The site on this PRC-barrel domain-containing protein from Aureimonas is crowded with carboxylates, interspersed with small residues and exposed backbone. Water solvates such a surface well, so a binder has to make up for the interactions it displaces.

Target sequence: MHRMILAATSALLLSGAAVQAQQAAAVEVNENVMLMPWNKSVDAIEGAKVLKSGDGVELGEVEAVLGTDANTPVALVVDFKGTTTGFTGSKVIPIDRFSPDGNRLTLTTSAAEIASFPEYAG

Starting nanobody (VHH) sequence: QVQLVETGGGLVQPGGSLRLSCTASGFTFENKNMNWVRQAPGKGLEWLSSIRHDGSTTTYADSVKGRFTISRDNAKNTLYLQMNSLQPDDTAVYFCARARGRLNPDDLSHWGQGTQVTVSS

Structure prediction before any mutation:
């Protein structure tokens, strides 16, 4: 198992694969790139509402799709409304925490895991 | 593919009103902020107004504030511009446009073909 450590001050609190995806996700992905297996383009995801898994409460919206290069999506930036405890700020979240729900996305994660994800500096 | 089609332009007398429509297809309209821009004869592009994807926030250029109203109907995939108190200086081709996403709101990358508005006595 290969581990990569971002040069930033954050400690590794996640599995190596999740940390690698987040630490490598610095480039905006081109809008026409497809996110498989969702069969949705980056353009379709940008601006989508993000709902909390289980109760469907709106948490925020997708601000951007980030990747290791312009063609390789690995994470979503979510701009949280801040109306749900623990779901605040603008966070870089691995794509595998989301599932499609029509024109929206459902986020499955805990508030503790959200706190561990990087804040988006853009 | 993204398509934006403007309608509702025409000839109107000074002081008159027109309502422009922009019908969108090929993207999730309710997820995208929308804009109106115009180009007067022999002039550059002039941004007029923006509306947030959910309709909650609108902004206007000083030149049209108080006379023009942007609105949207997400169920009909349609953007509107109500134009009141029209003057000859409002003569232009009017375009609806959208940015790619929210990171670059000034980067209007998708445009309609435009509709002509002529204000003449």
């Amino acid at each position: 198992m290969h581990r990569m450590i971002l040069a930033a001050t954050s400690a590794l609190l996640l599995s190596g694969a999740a940390v690698q995806a987040q630490q490598a996700a610095a480039v905006e992905v081109n809008e026409n790139v497809m996110l498989m297996p969702w069969n949705k383009s980056v353009d379709a995801i940008e601006g989508a509402k993000v709902l909390k898994s289980g109760d469907g409460v709106e948490l925020g919206e997708v601000e951007a799709v980030l990747g290791t290069d312009a063609n390789t999506p690995v994470a979503l930036v979510v701009d949280f409304k801040g109306t749900t405890t623990g779901f605040t700020g603008s966070k870089v979240i691995p794509i595998d925490r989301f599932s499609p729900d029509g024109n929206r996305l459902t986020l499955t994660t805990s508030a503790a895991e959200i706190a561990s994800f990087p804040e988006y500096a853009g | 593919q993204v398509q934006l089609v403007e309608t509702g332009g025409g000839l109107v007398q000074p002081g008159g009103s027109l309502r422009l429509s922009c019908t969108a297809s090929g993207f999730t309209f309710e997820n995208k902020n929308m804009n109106w821009v115009r180009q007067a004869p022999g002039k550059g592009l002039e941004w007029l107004s923006s509306i947030r994807h959910d309709g909650s926030t609108t902004t206007y250029a000083d030149s049209v504030k108080g006379r023009f109203t942007i609105s949207r109907d997400n169920a009909k995939n349609t953007l509107y511009l109500q134009m009141n108190s029209l003057q000859p200086d409002d003569t232009a081709v009017y375009f609806c446009a959208r940015a790619r996403g929210r990171l670059n709101p000034d980067d209007l990358s998708h445009w309609g073909q435009g509709t002509q508005v002529t204000v003449s006595s």

All structures and outcomes here are computed, and no affinity is measured. Numbering runs sequentially along each chain rather than by an antibody scheme, and residues belong to the binder unless marked as the target's. Each step is compared with the parent, the best design so far.

## Step 1: N31V and R100S

Together, N31V and R100S weaken the modelled interaction. In the parent, N31 in CDR1 rests against target G47, while R100 in CDR3 forms salt bridges with target E28 and E46 and hydrogen-bonds to the target V29 backbone. The variant cannot be placed reliably, and the two effects cannot be separated.

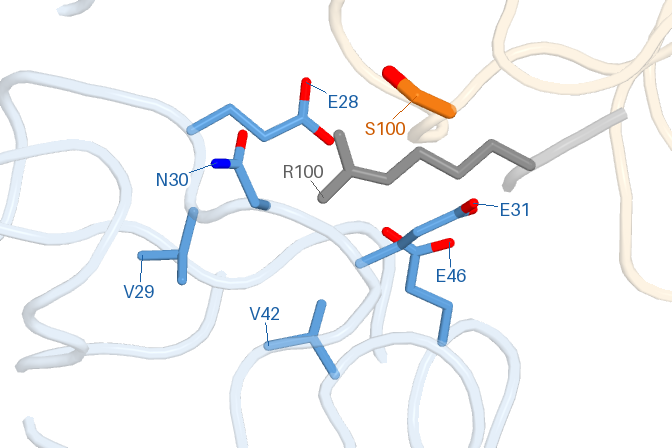
R100S beside target E28, V29 and E46, with the old side chain gray, the new one orange and target residues blue. These views use one predicted model apiece and draw its polar contacts as dashes; the text counts only contacts that most of the models share.

## Step 2: H53Y and H110Y

With H53Y and H110Y, predicted binding is essentially unchanged, so the parent stays. In CDR2, Y53 keeps histidine's hydrogen bond to target E61. In CDR3, Y110 loses the bond to target E31 and only grazes it. CDR1 gains some contacts and loses others, so the changes may cancel.

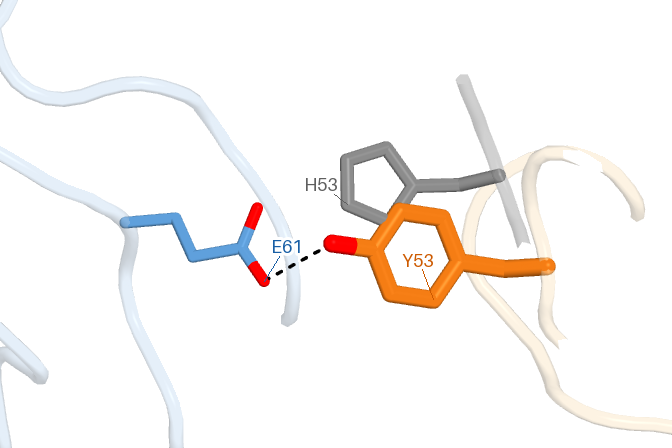
H53Y beside target E61.

## Step 3: H53K

H53K is predicted to strengthen binding and is carried forward. Histidine's hydrogen bond to target E61 becomes a salt bridge, and lysine also reaches the target G47 backbone. Its length and positive charge plausibly outweigh two salt bridges lost elsewhere, from R98 to target E31 and from R100 to target E28.

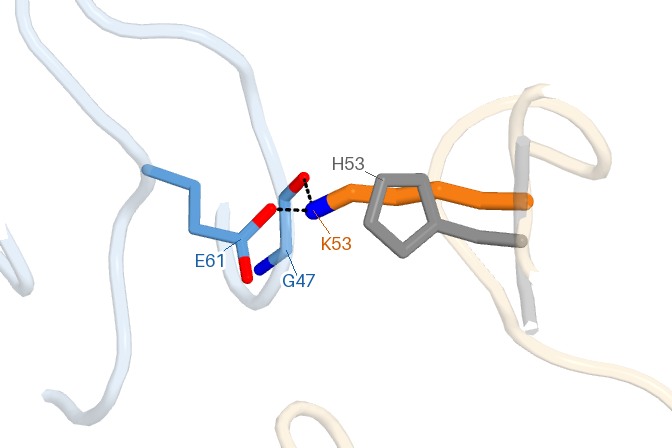
H53K with target G47 and E61.

## Step 4: N31Q and R100T

The modelled interaction gets much weaker with N31Q and R100T. In this parent, N31 hydrogen-bonds to the backbone of target A44 and N103, and R100 pairs with target E31 and E46. No dependable pose emerges. Threonine lacks arginine's reach and charge, though the longer glutamine could also contribute.

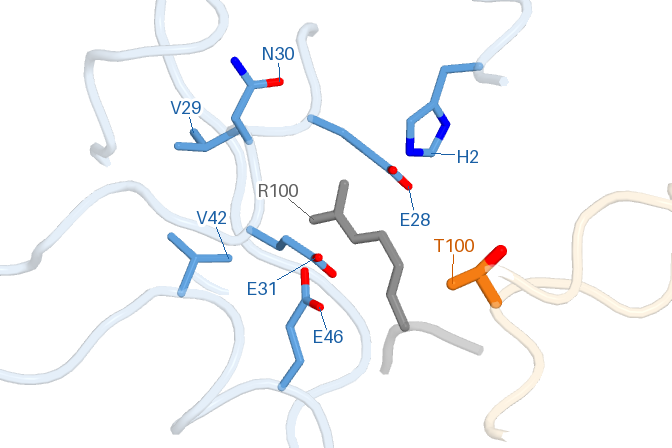
R100T, overlaid on the parent's pose, near target V29, E31 and E46.

## Step 5: R100V

R100V alone is predicted to weaken binding sharply, leaving the nanobody's placement uncertain. Valine's short, nonpolar side chain can replace neither the salt bridges to target E31 and E46 nor the hydrogen bond to the target V29 backbone. A large loss therefore needs no accompanying change at binder position 31.

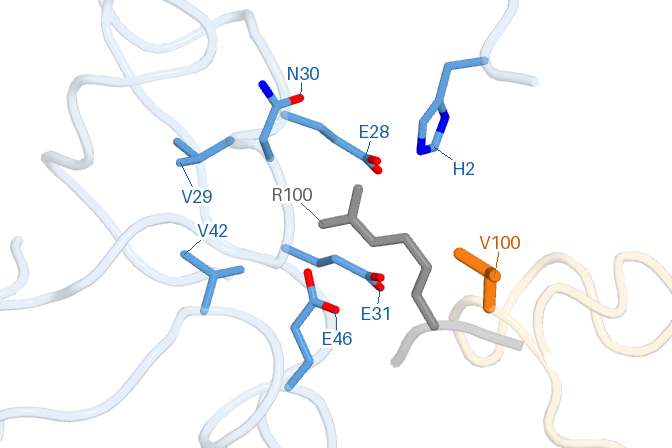
R100V, overlaid on the parent's pose, near target V29, E31 and E46.

## Step 6: K32R

K32R makes the modelled interaction much weaker. K32, in CDR1, forms a salt bridge with target D43 and hydrogen-bonds to the backbone of target D43 and E46. Arginine keeps the charge yet yields no reliable pose, suggesting that this spot fits a compact ammonium group better than a broad, flat guanidinium.

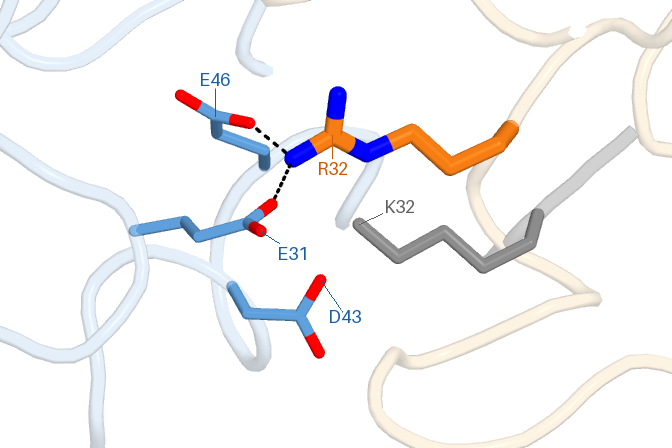
K32R among target E31, D43 and E46.

## Step 7: R100H

Predicted binding weakens with R100H. Histidine still lies against target E31, but both of arginine's salt bridges and its backbone hydrogen bond disappear, as might be expected of a shorter, mostly neutral side chain. R98 picks up a salt bridge to target E31, which may soften the loss.

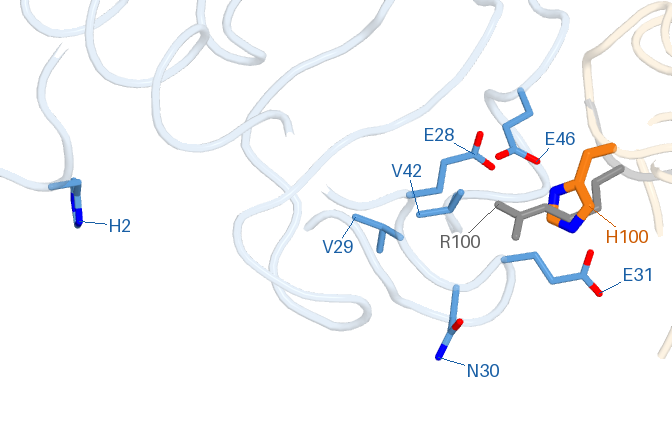
R100H near target V29, E31 and E46.

## Step 8: E30D and K32Y

Combining E30D and K32Y in CDR1 greatly weakens the modelled interaction, and no trustworthy pose remains. The parent's E30 hydrogen-bonds to target N103, which the shorter aspartate might not reach. Tyrosine cannot reproduce the salt bridge from K32 to target D43. Either mutation could be responsible.

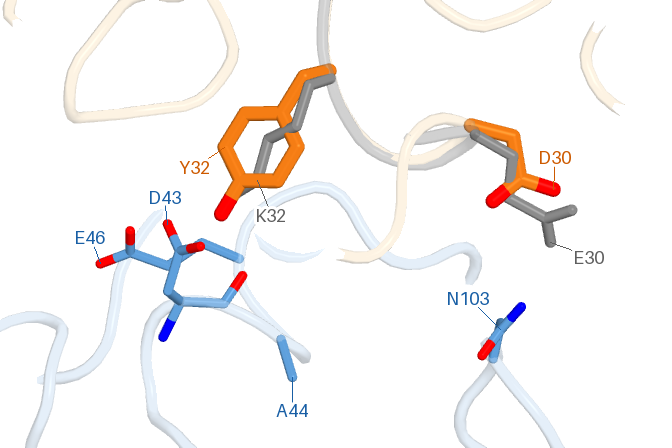
E30D and K32Y, overlaid on the parent's pose, with target D43, A44, E46 and N103.

## Step 9: R52N

R52N is predicted to weaken binding. This CDR2 arginine pairs with target E61, whereas the shorter, neutral asparagine makes no lasting contact. Neighbouring K53 also loses its hydrogen bond to the target G47 backbone. Salt bridges regained by R98 and R100 apparently fail to compensate.

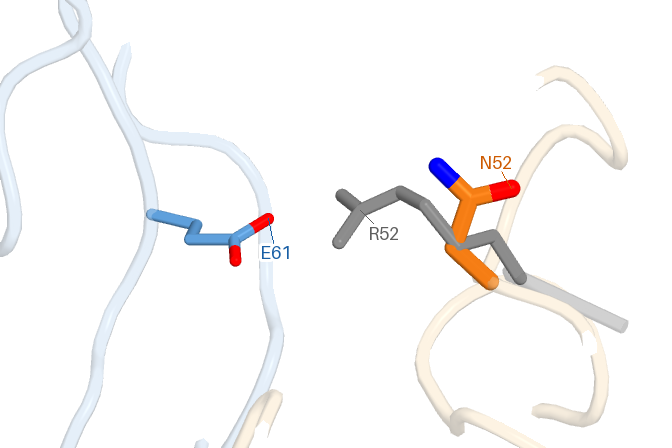
R52N beside target E61.

## Step 10: R98Y and R102N

With R98Y and R102N in CDR3, the modelled interaction gets far weaker. In the parent, R98 forms a salt bridge with target D43 and R102 lies against target E63. The variant's pose is unresolved. Removing two positive charges from an acidic interface is a plausible cause, with each mutation's share unknown.

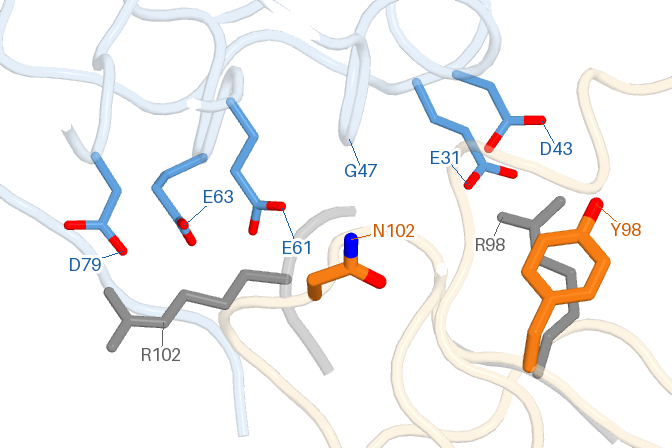
R98Y and R102N with target E31, D43, E61 and E63.

## Step 11: T28I

The modelled interaction gets stronger with T28I, which joins H53K in the parent. Threonine at this CDR1 position touches target N103. Isoleucine keeps that contact and adds target A44, probably because its larger hydrocarbon side chain can cover the alanine's methyl group.

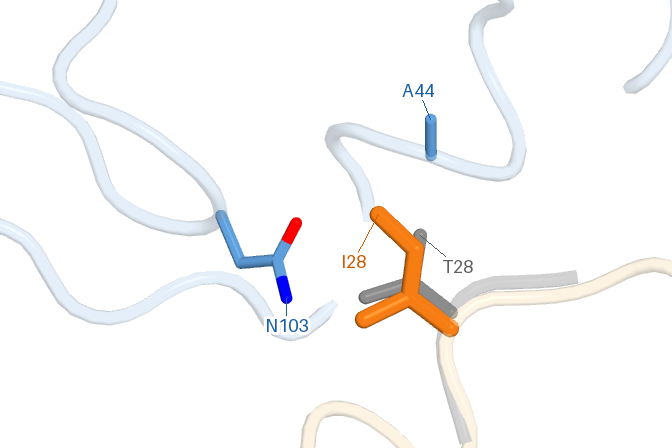
T28I with target A44 and N103.

## Step 12: R98Y and R102Y

R98Y with R102Y is predicted to weaken binding greatly. In the current parent, R98 pairs with target D43 and R102 with target E28. Tyrosines offer bulk and hydroxyl groups but no positive charge, and the variant has no dependable placement. This fits step 10, again without isolating either arginine.

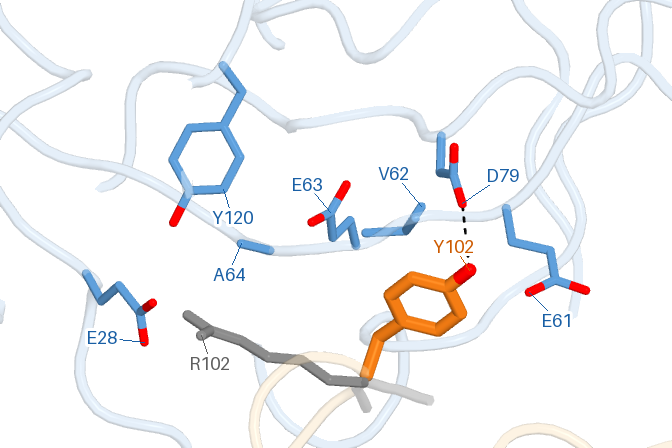
R102Y near target E28, E61, E63 and Y120.

## Step 13: E30D and K32R

E30D and K32R leave the modelled interaction much weaker. Both preserve charge, yet no reliable pose remains to support the parent's bonds from E30 to target N103 or from K32 to target D43 and E46. K32R alone causes a large loss in step 6, so this says little about E30D.

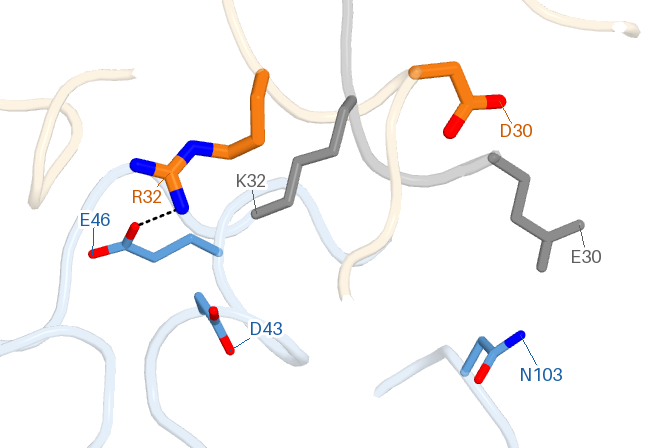
E30D and K32R with target D43, E46 and N103.

## Step 14: R100G

Predicted binding falls steeply with R100G. Glycine retains none of arginine's contacts with target V29, E31 and E46. The nanobody shifts, and E30 loses its hydrogen bond to target N103, suggesting that R100 helps hold the wider interface in register.

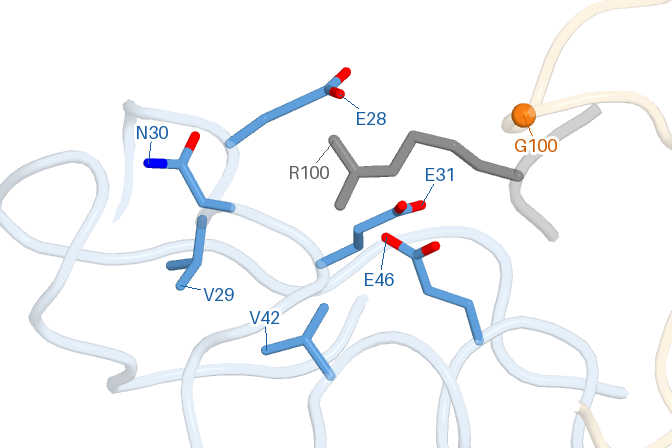
R100G near target V29, E31 and E46.

## Step 15: N31F and K53H

N31F and K53H together strengthen the modelled interaction, and both are kept. N31 touches target G47 and A48 and hydrogen-bonds to the target N103 backbone. F31 gives up that bond but spreads across target A44, G47, A48 and N103, where small residues plausibly leave room for a ring.

The restored H53 hydrogen-bonds to target E61 in place of lysine's salt bridge. R102 takes over from R52 in pairing with that glutamate, and R100 and L103 gain contact with target E28, while I28 and E30 lose contacts with target N103. Neither mutation is tested alone in this parent, so the gain belongs to the pair.

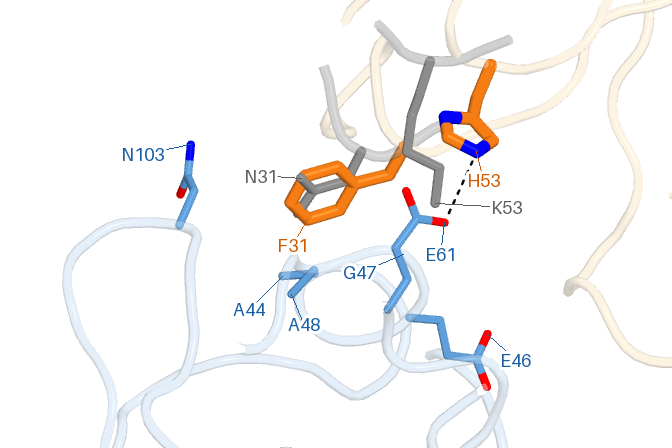
N31F and K53H with target A44, G47, A48, E61 and N103.

## Step 16: K32E

K32E is predicted to weaken binding severely, and the pose becomes uncertain. Lysine's salt bridge to target D43 and its two backbone hydrogen bonds depend on a positive donor. Glutamate would instead present a negative acceptor, probably repelling target D43 and E46.

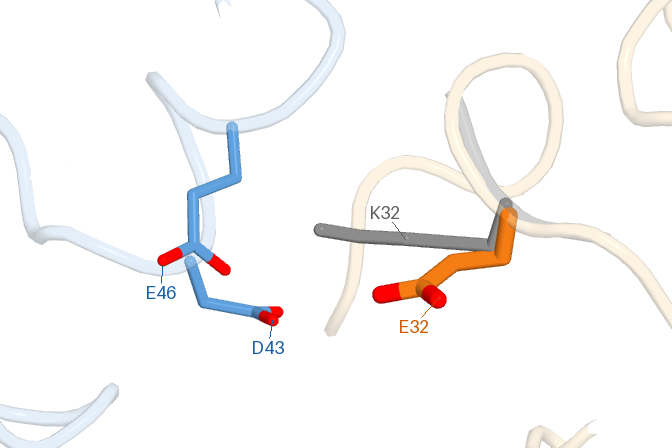
K32E, overlaid on the parent's pose, with target D43 and E46.

## Step 17: F27N and K32F

The modelled interaction gets far weaker with F27N and K32F, which yield no reliable pose. F27 in CDR1 only brushes target D43, though it might support the loop's shape. F32 cannot make lysine's polar bonds to target D43 and E46. The result fits the other K32 variants, but F27N may contribute.

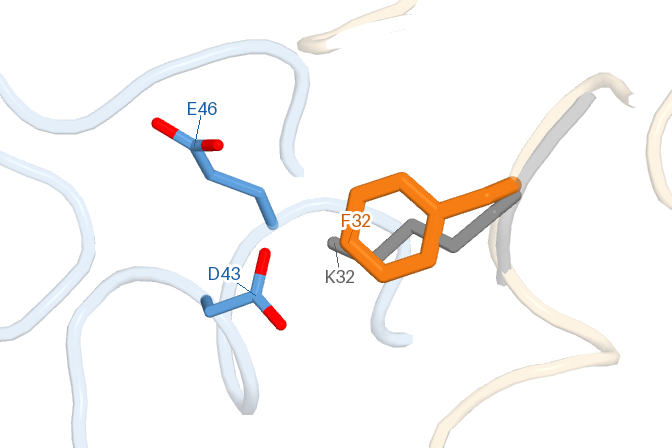
K32F, overlaid on the parent's pose, with target D43 and E46.

## The resulting design

The best design comes from step 15. It differs from the start by T28I and N31F, since position 53 is back to histidine. Its interface is confidently modelled, and its predicted binding is far stronger than the start's.

Final sequence: QVQLVETGGGLVQPGGSLRLSCTASGFIFEFKNMNWVRQAPGKGLEWLSSIRHDGSTTTYADSVKGRFTISRDNAKNTLYLQMNSLQPDDTAVYFCARARGRLNPDDLSHWGQGTQVTVSS

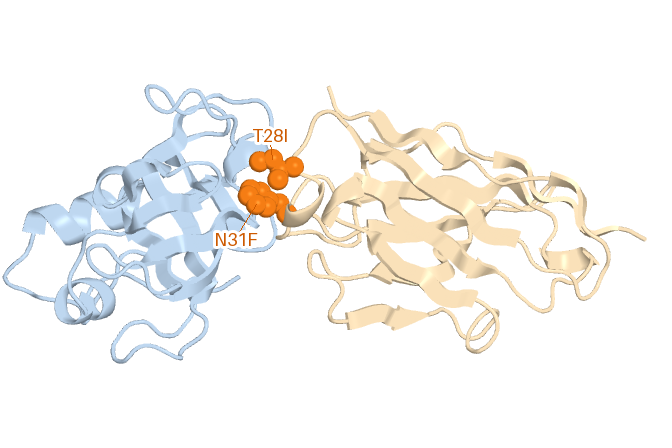
The final complex, with the target pale blue, the binder pale orange and the side chains changed by T28I and N31F as orange spheres.

## What the target wants

The predictions favor precisely placed positive charges. Binder position 32 wants lysine against target D43 and the nearby backbone, where even arginine fares badly. Position 100 wants arginine, reaching target E46, a second glutamate and the target V29 backbone. R98 and R102 are favored as a pair. Target E61 suits a cationic partner, R52 or R102 depending on the design, plus a hydrogen-bond donor at binder position 53.

Beside this charged network, the predictions favor hydrophobic cover: I28 on target A44 and, in combination with H53, F31 over target A44, G47 and A48. L103 lies against target A64 and Y120, though its contribution is untested. The mutations to avoid are those that replace K32, shorten or neutralize R100, or strip positive charge from the loops facing the target's carboxylates.